# Designing a minibinder against Mycoplasmopsis synoviae glutamyl-tRNA synthetase

Target sequence: MKINFKSTILQNGETKEFDFTASVDIDRYEDMDTFSFTEPTQNVANRIEISHKKINIFAGATTLFIEKDKNLASPFILNTPDGKVMEVNFYTRLLNLEIDPLNKYKFEYILYRLNDYQEDVIGNFKIELTIS

Starting binder sequence: MVIFNTDFYIGMAIVAVILRYALKEGYSDEEIVEFLKENLSKFYGEPDRFEFEVLKKEKNYIKVRIYDKKTGQSFIAELDNGDFTYEVEN

All structures and binding effects here are computed predictions that only experiments could confirm.

## Step 1: Arg20His and Phe43Leu

Arg20His and Phe43Leu left predicted binding essentially unchanged. In the binder's first helix, His20 removed a positive charge near target Arg113 but made no lasting contact. In the second helix, Leu43 kept phenylalanine's contact with target Phe76 and added Thr62. The starting sequence remained the working design.

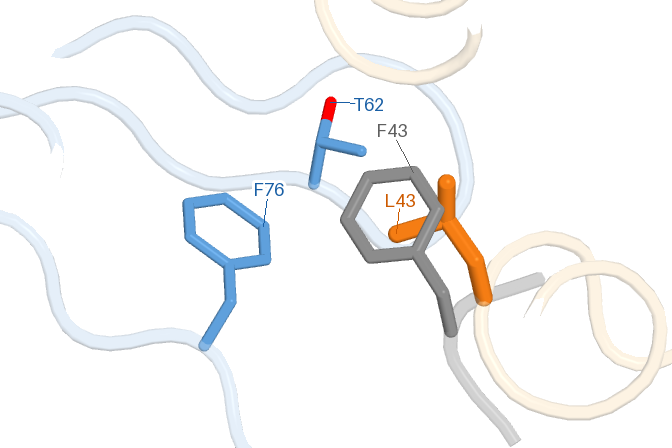
Binder change Phe43Leu beside target Thr62 and Phe76, with the old side chain gray, the new one orange and target residues blue. Only one of the repeated predictions is pictured each time, with dashes for its possible hydrogen bonds; a bond that most other predictions lack is treated as absent in the text.

## Step 2: Tyr9Ile and Glu38Val

The predicted effect of Tyr9Ile with Glu38Val was neutral, and neither was kept. Binder Tyr9, in the first helix, had spanned target Ile9, Gln11 and Phe125, whereas the smaller isoleucine reached only Phe125. In the second helix, valine could not reproduce Glu38's hydrogen bond to target Asn79. Those lost contacts appeared dispensable.

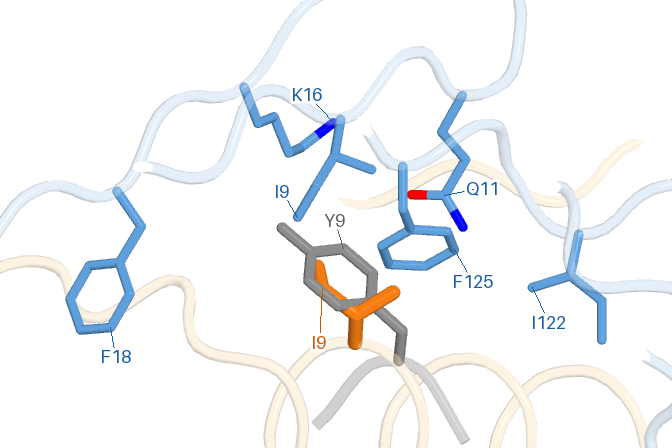
Tyr9Ile with target Ile9, Gln11 and Phe125.

## Step 3: Phe4Met and Glu38Ile

Phe4Met and Glu38Ile brought no clear predicted gain or loss. In the binder's N-terminal loop, Phe4 had rested against target Phe18, while the flexible methionine found no stable partner. Ile38 also gave up the hydrogen bond to target Asn79, again suggesting it mattered little. The working design stayed.

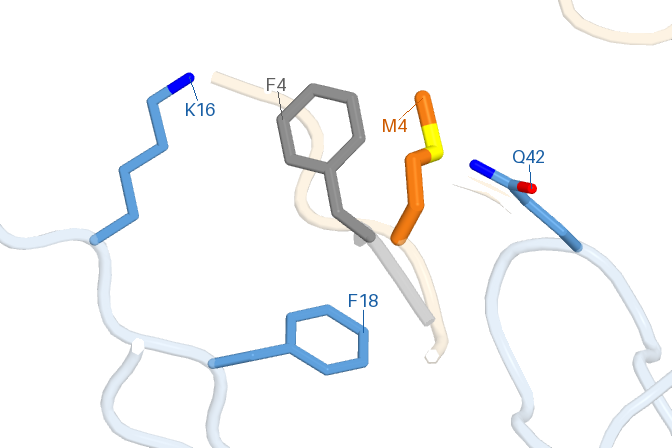
Phe4Met near target Lys16, Phe18 and Gln42.

## Step 4: Thr6Ala and Tyr27Met

With Thr6Ala and Tyr27Met, predicted binding held level, so both were set aside. Binder Thr6, in the first helix, had touched target Thr62 and Leu64 and hydrogen-bonded to Tyr109; alanine met only Phe125. In the following loop, Met27 still contacted target Pro81 but lacked the hydroxyl that had bonded to Asp82. Neither hydrogen bond seemed essential.

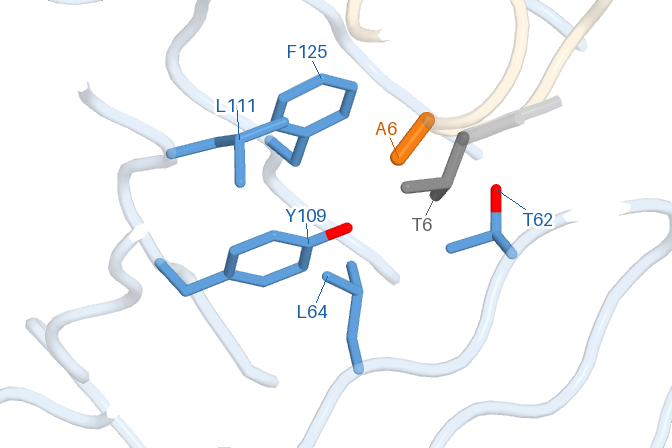
Thr6Ala among target Thr62, Leu64, Tyr109 and Phe125.

## Step 5: Val17Ala and Tyr27Trp

Val17Ala with Tyr27Trp gave a large predicted loss and was discarded. Binder Val17, in the first helix, had lain against target Val88 and Arg113, and alanine retained only Val88. Trp27 kept target Pro81 and lost the Asp82 bond, as methionine had without harm. Thinner packing at position 17 was therefore a plausible cause, although tryptophan's bulk could also have contributed.

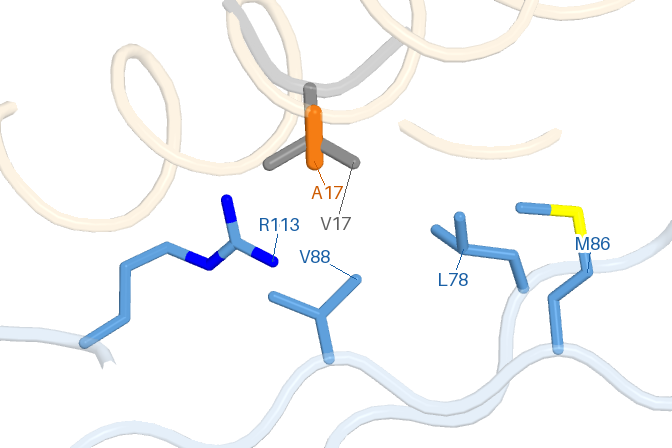
Val17Ala facing target Val88 and Arg113.

## Step 6: Glu31Ile and Phe84Glu

Glu31Ile and Phe84Glu made little predicted difference and were not adopted. In the binder's second helix, Ile31 touched target Pro81 as glutamate had. In its fourth strand, Glu84 replaced a glancing contact with target Asn12 with a salt bridge to Arg113, but also approached Asp120. Attraction and repulsion may have cancelled, and binder Tyr27 and Tyr86 lost hydrogen bonds too.

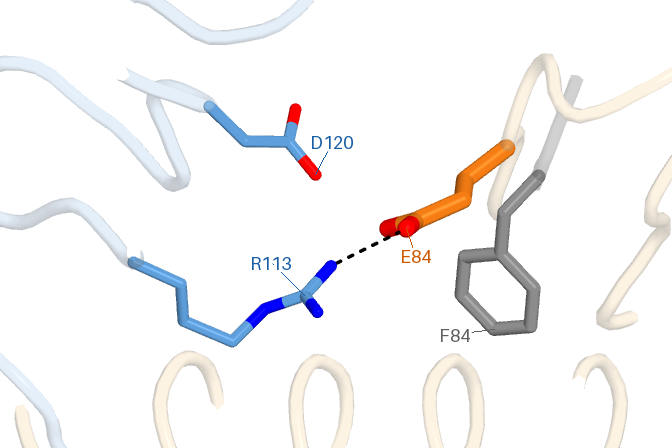
Phe84Glu with target Arg113 and Asp120.

## Step 7: Asp7Met and Phe35Val

Asp7Met and Phe35Val were predicted to impair binding, and both were dropped. In the binder's first helix, Met7 exchanged a backbone hydrogen bond with target Thr62 for contacts with Val44, Ala59 and Gly60. In the second helix, Phe35 had covered target Asn79, Thr80 and Pro81, while valine reached only Pro81. Losing the broad ring may have outweighed methionine's new contacts.

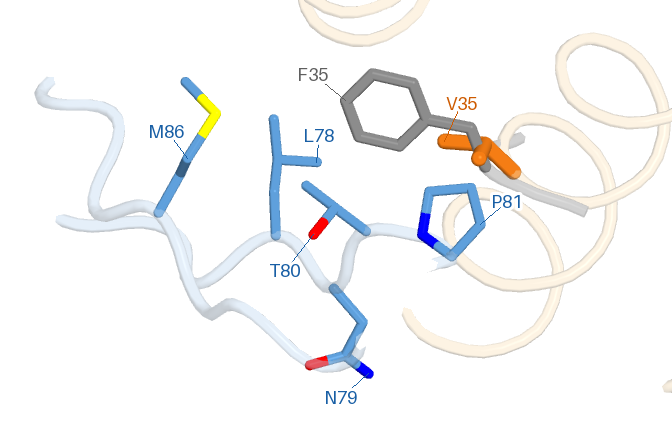
Phe35Val against target Asn79, Thr80 and Pro81.

## Step 8: Phe43Met and Tyr86Phe

For Phe43Met and Tyr86Phe, the predicted effect was negligible. Binder Met43 merely brushed target Phe76, where the ring had sat firmly. In the fourth strand, Phe86 lacked tyrosine's hydroxyl and lost both its hydrogen bond and its packing with target Gln11. New contacts elsewhere, including binder Ile10 with target Phe76, may have compensated. The working design stood.

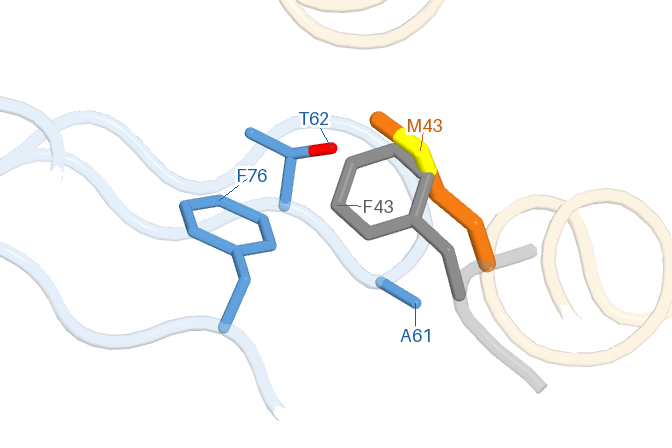
Phe43Met beside target Ala61, Thr62 and Phe76.

## Step 9: Tyr9Met and Phe43His

Tyr9Met and Phe43His were predicted neither to improve nor to impair binding, and were left behind. Binder Met9 kept target Ile9 and Phe125 but lost Gln11. His43 preserved the contact with target Phe76, added Ala61 and hydrogen-bonded to Thr62. Position 43 thus appeared to accept polar as well as nonpolar side chains.

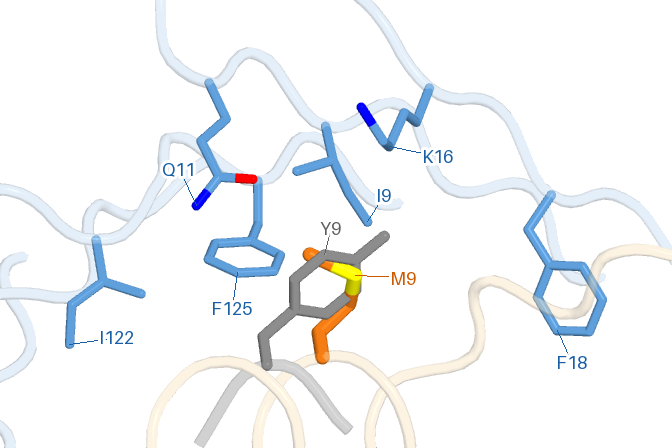
Tyr9Met with target Ile9, Gln11 and Phe125.

## Step 10: Asp7Gln and Tyr21Glu

Asp7Gln and Tyr21Glu produced a predicted gain, and both entered the working design. Binder Gln7 lost the backbone hydrogen bond with target Thr62 and only grazed that residue, Ala59 and Ala61. Further along the first helix, Glu21 touched target Met86 as tyrosine had. Binder Phe4 also picked up target Lys16, but the contacts offered no clear explanation.

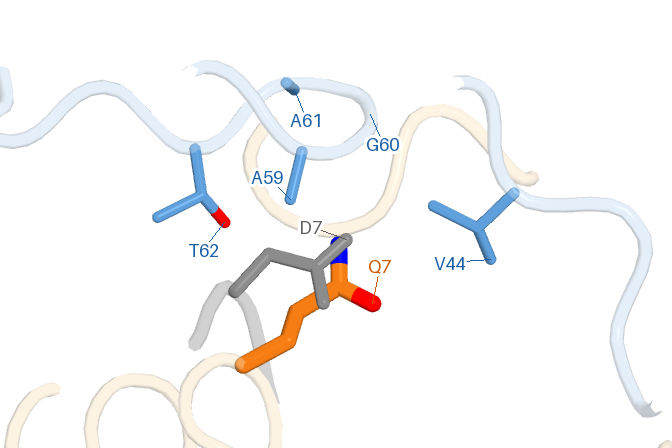
Asp7Gln near target Ala59, Ala61 and Thr62.

## Step 11: Ile14Asn and Glu21Gly

The predicted effect of Ile14Asn with Glu21Gly was strongly negative, so neither was retained. Binder Ile14, in the first helix, had contacted target Phe76 and Phe90. Asparagine kept only Phe90 and brought a polar amide to a greasy surface. Gly21 lost target Met86, and glycine tends to destabilize helices. Either change could have been responsible.

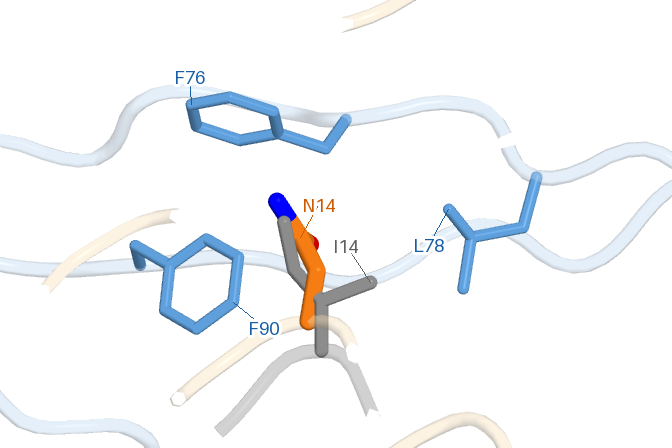
Ile14Asn facing target Phe76, Leu78 and Phe90.

## Step 12: Ile3Val and Phe4Tyr

Ile3Val and Phe4Tyr were predicted to improve binding and were carried forward. In the binder's N-terminal loop, Val3 kept isoleucine's contacts with target Phe18 and Gln42, while Tyr4 stayed against target Lys16. A hydroxyl might suit that charged neighbor, but the unchanged partners left the gain unexplained.

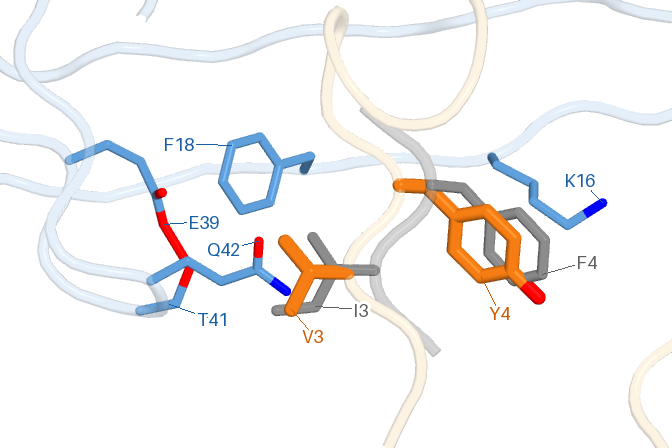
Ile3Val and Phe4Tyr with target Lys16, Phe18 and Gln42.

## Step 13: Thr6Leu and Ile14Leu

Thr6Leu and Ile14Leu had a positive predicted effect and joined the working design. Binder Thr6 had by then only skimmed its neighbors, whereas leucine settled against target Thr62, Leu64 and Phe125. Leu14 touched target Phe90, like the isoleucine before it. Fuller nonpolar packing at position 6 was the likelier explanation, though neither change was tested alone.

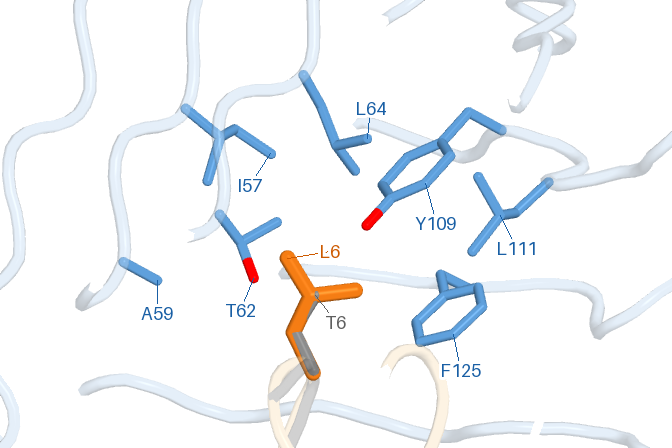
Thr6Leu among target Thr62, Leu64 and Phe125.

## Step 14: Leu14Arg and Glu38Asn

A predicted loss followed Leu14Arg and Glu38Asn, and the working design was left as it was. Binder Arg14 contacted target Phe76 instead of Phe90, while binder Ile10 lost target Phe76 and Leu111. Asn38 lost target Asn79, but removing that hydrogen bond had been tolerated earlier. Suspicion therefore fell on placing a charge against the aromatic patch.

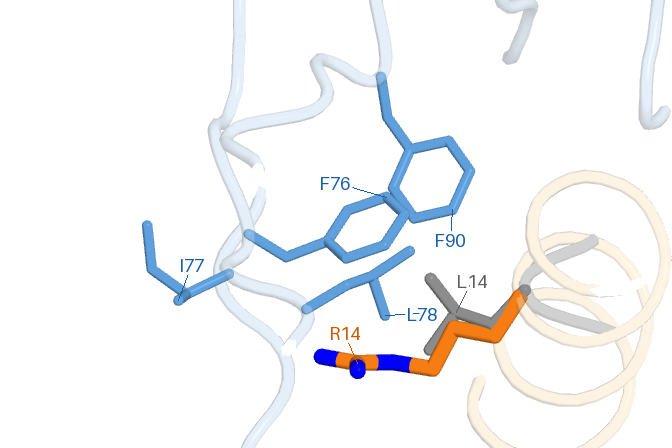
Leu14Arg beside target Phe76 and Phe90.

## Step 15: Tyr4Trp and Glu34Asp

Tyr4Trp and Glu34Asp scarcely moved predicted binding and were not kept. Binder Trp4 lay against target Lys16 as tyrosine had, so the larger ring found no additional partner. In the second helix, the shorter Asp34 gave up only a faint contact with target Pro81.

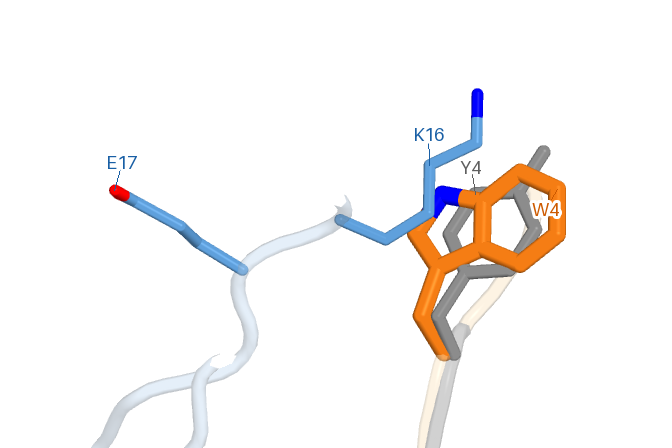
Tyr4Trp next to target Lys16 and Glu17.

## Step 16: Leu6Ala and Leu14Ile

Leu6Ala with Leu14Ile had a negative predicted effect, so both leucines stayed. Binder Ala6 retained target Phe125 but lost Thr62 and Leu64, while Ile14 kept target Phe90 and added Phe76. Alanine had earlier replaced threonine without apparent cost, which suggested that leucine supplied packing neither smaller residue could. A contribution from position 14 remained possible.

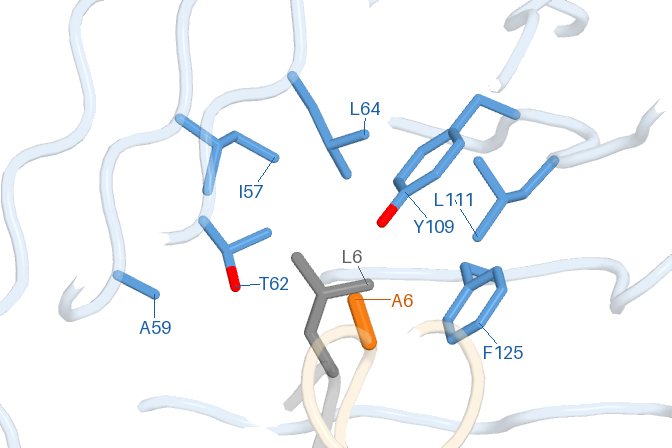
Leu6Ala among target Thr62, Leu64 and Phe125.

## Step 17: Leu14Gln and Arg49Gln

Leu14Gln and Arg49Gln were predicted to impair binding severely and were rejected. Binder Gln14 touched target Phe76 as well as Phe90, but burying an amide against these rings probably cost it hydrogen bonds to water. In a binder loop, Gln49 lost only arginine's fleeting contact with target Gln42. Binder Val3, Tyr4 and Leu6 each lost a partner too.

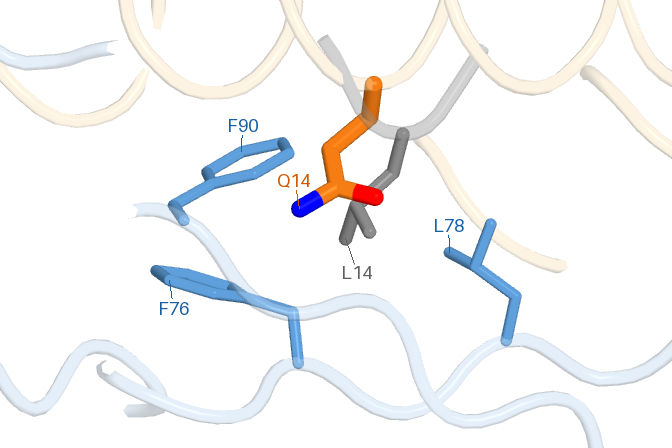
Leu14Gln facing target Phe76, Leu78 and Phe90.

## Step 18: Tyr9Thr and Glu31Asp

Tyr9Thr and Glu31Asp yielded no appreciable predicted gain or loss, leaving the working design intact. Binder Thr9 lost target Ile9 and Gln11 but kept Phe125, the partner shared by every residue tried there. Asp31 still reached target Pro81 despite its shorter side chain.

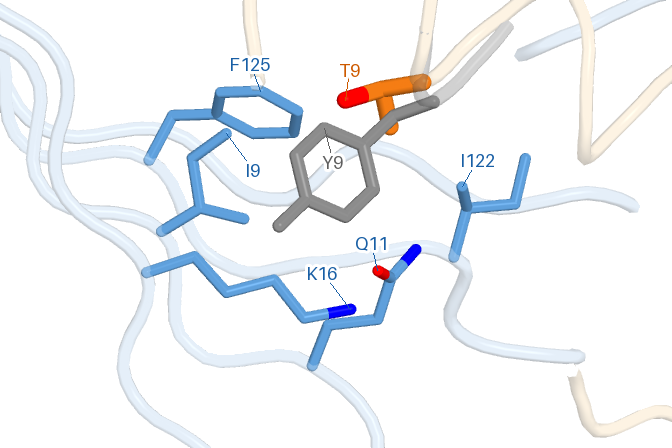
Tyr9Thr with target Ile9, Gln11 and Phe125.

## The final design

The best design was the one from step 13, combining Ile3Val, Phe4Tyr, Thr6Leu, Asp7Gln, Ile14Leu and Tyr21Glu. It showed a large predicted gain over the start, with a confidently modelled interface.

Final binder sequence: MVVYNLQFYIGMALVAVILREALKEGYSDEEIVEFLKENLSKFYGEPDRFEFEVLKKEKNYIKVRIYDKKTGQSFIAELDNGDFTYEVEN

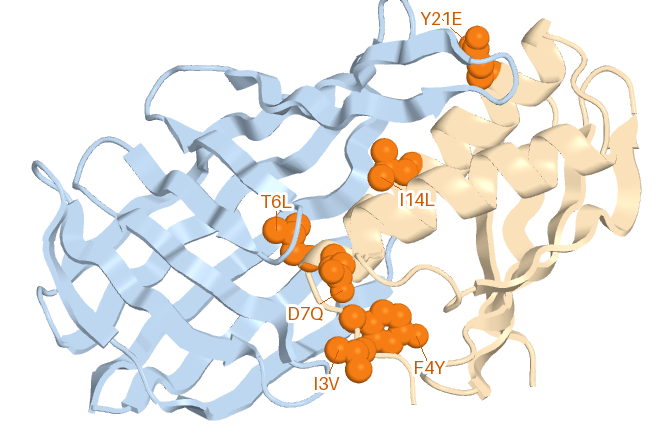
The final complex, with the target pale blue, the binder pale orange and side chains that differ from the start as orange spheres.

## What this target wants from a binder

The predictions favored a nonpolar face along the binder's first helix. Leucine suited position 6, against target Thr62, Leu64 and Phe125, and position 14, against target Phe90. Binder Val17 covered target Val88 and Arg113, while Phe35 in the second helix covered target Asn79 through Pro81. Binder Ile10 and Ala13 also met target Phe90 but were never varied.

Around this core, the predictions favored Val3 with an aromatic residue at binder position 4, and Gln7 with Glu21, for less evident reasons. Binder positions 9, 31 and 43 tolerated varied side chains, and the hydrogen bonds from Tyr27, Glu38 and Tyr86 appeared optional.

The clearest thing to avoid was a polar or charged residue at binder position 14, since every such variant came with a predicted loss. Shrinking Leu6, Val17 or Phe35, or placing glycine at position 21, also accompanied predicted losses. Because changes always came in pairs, these individual preferences remained inferences.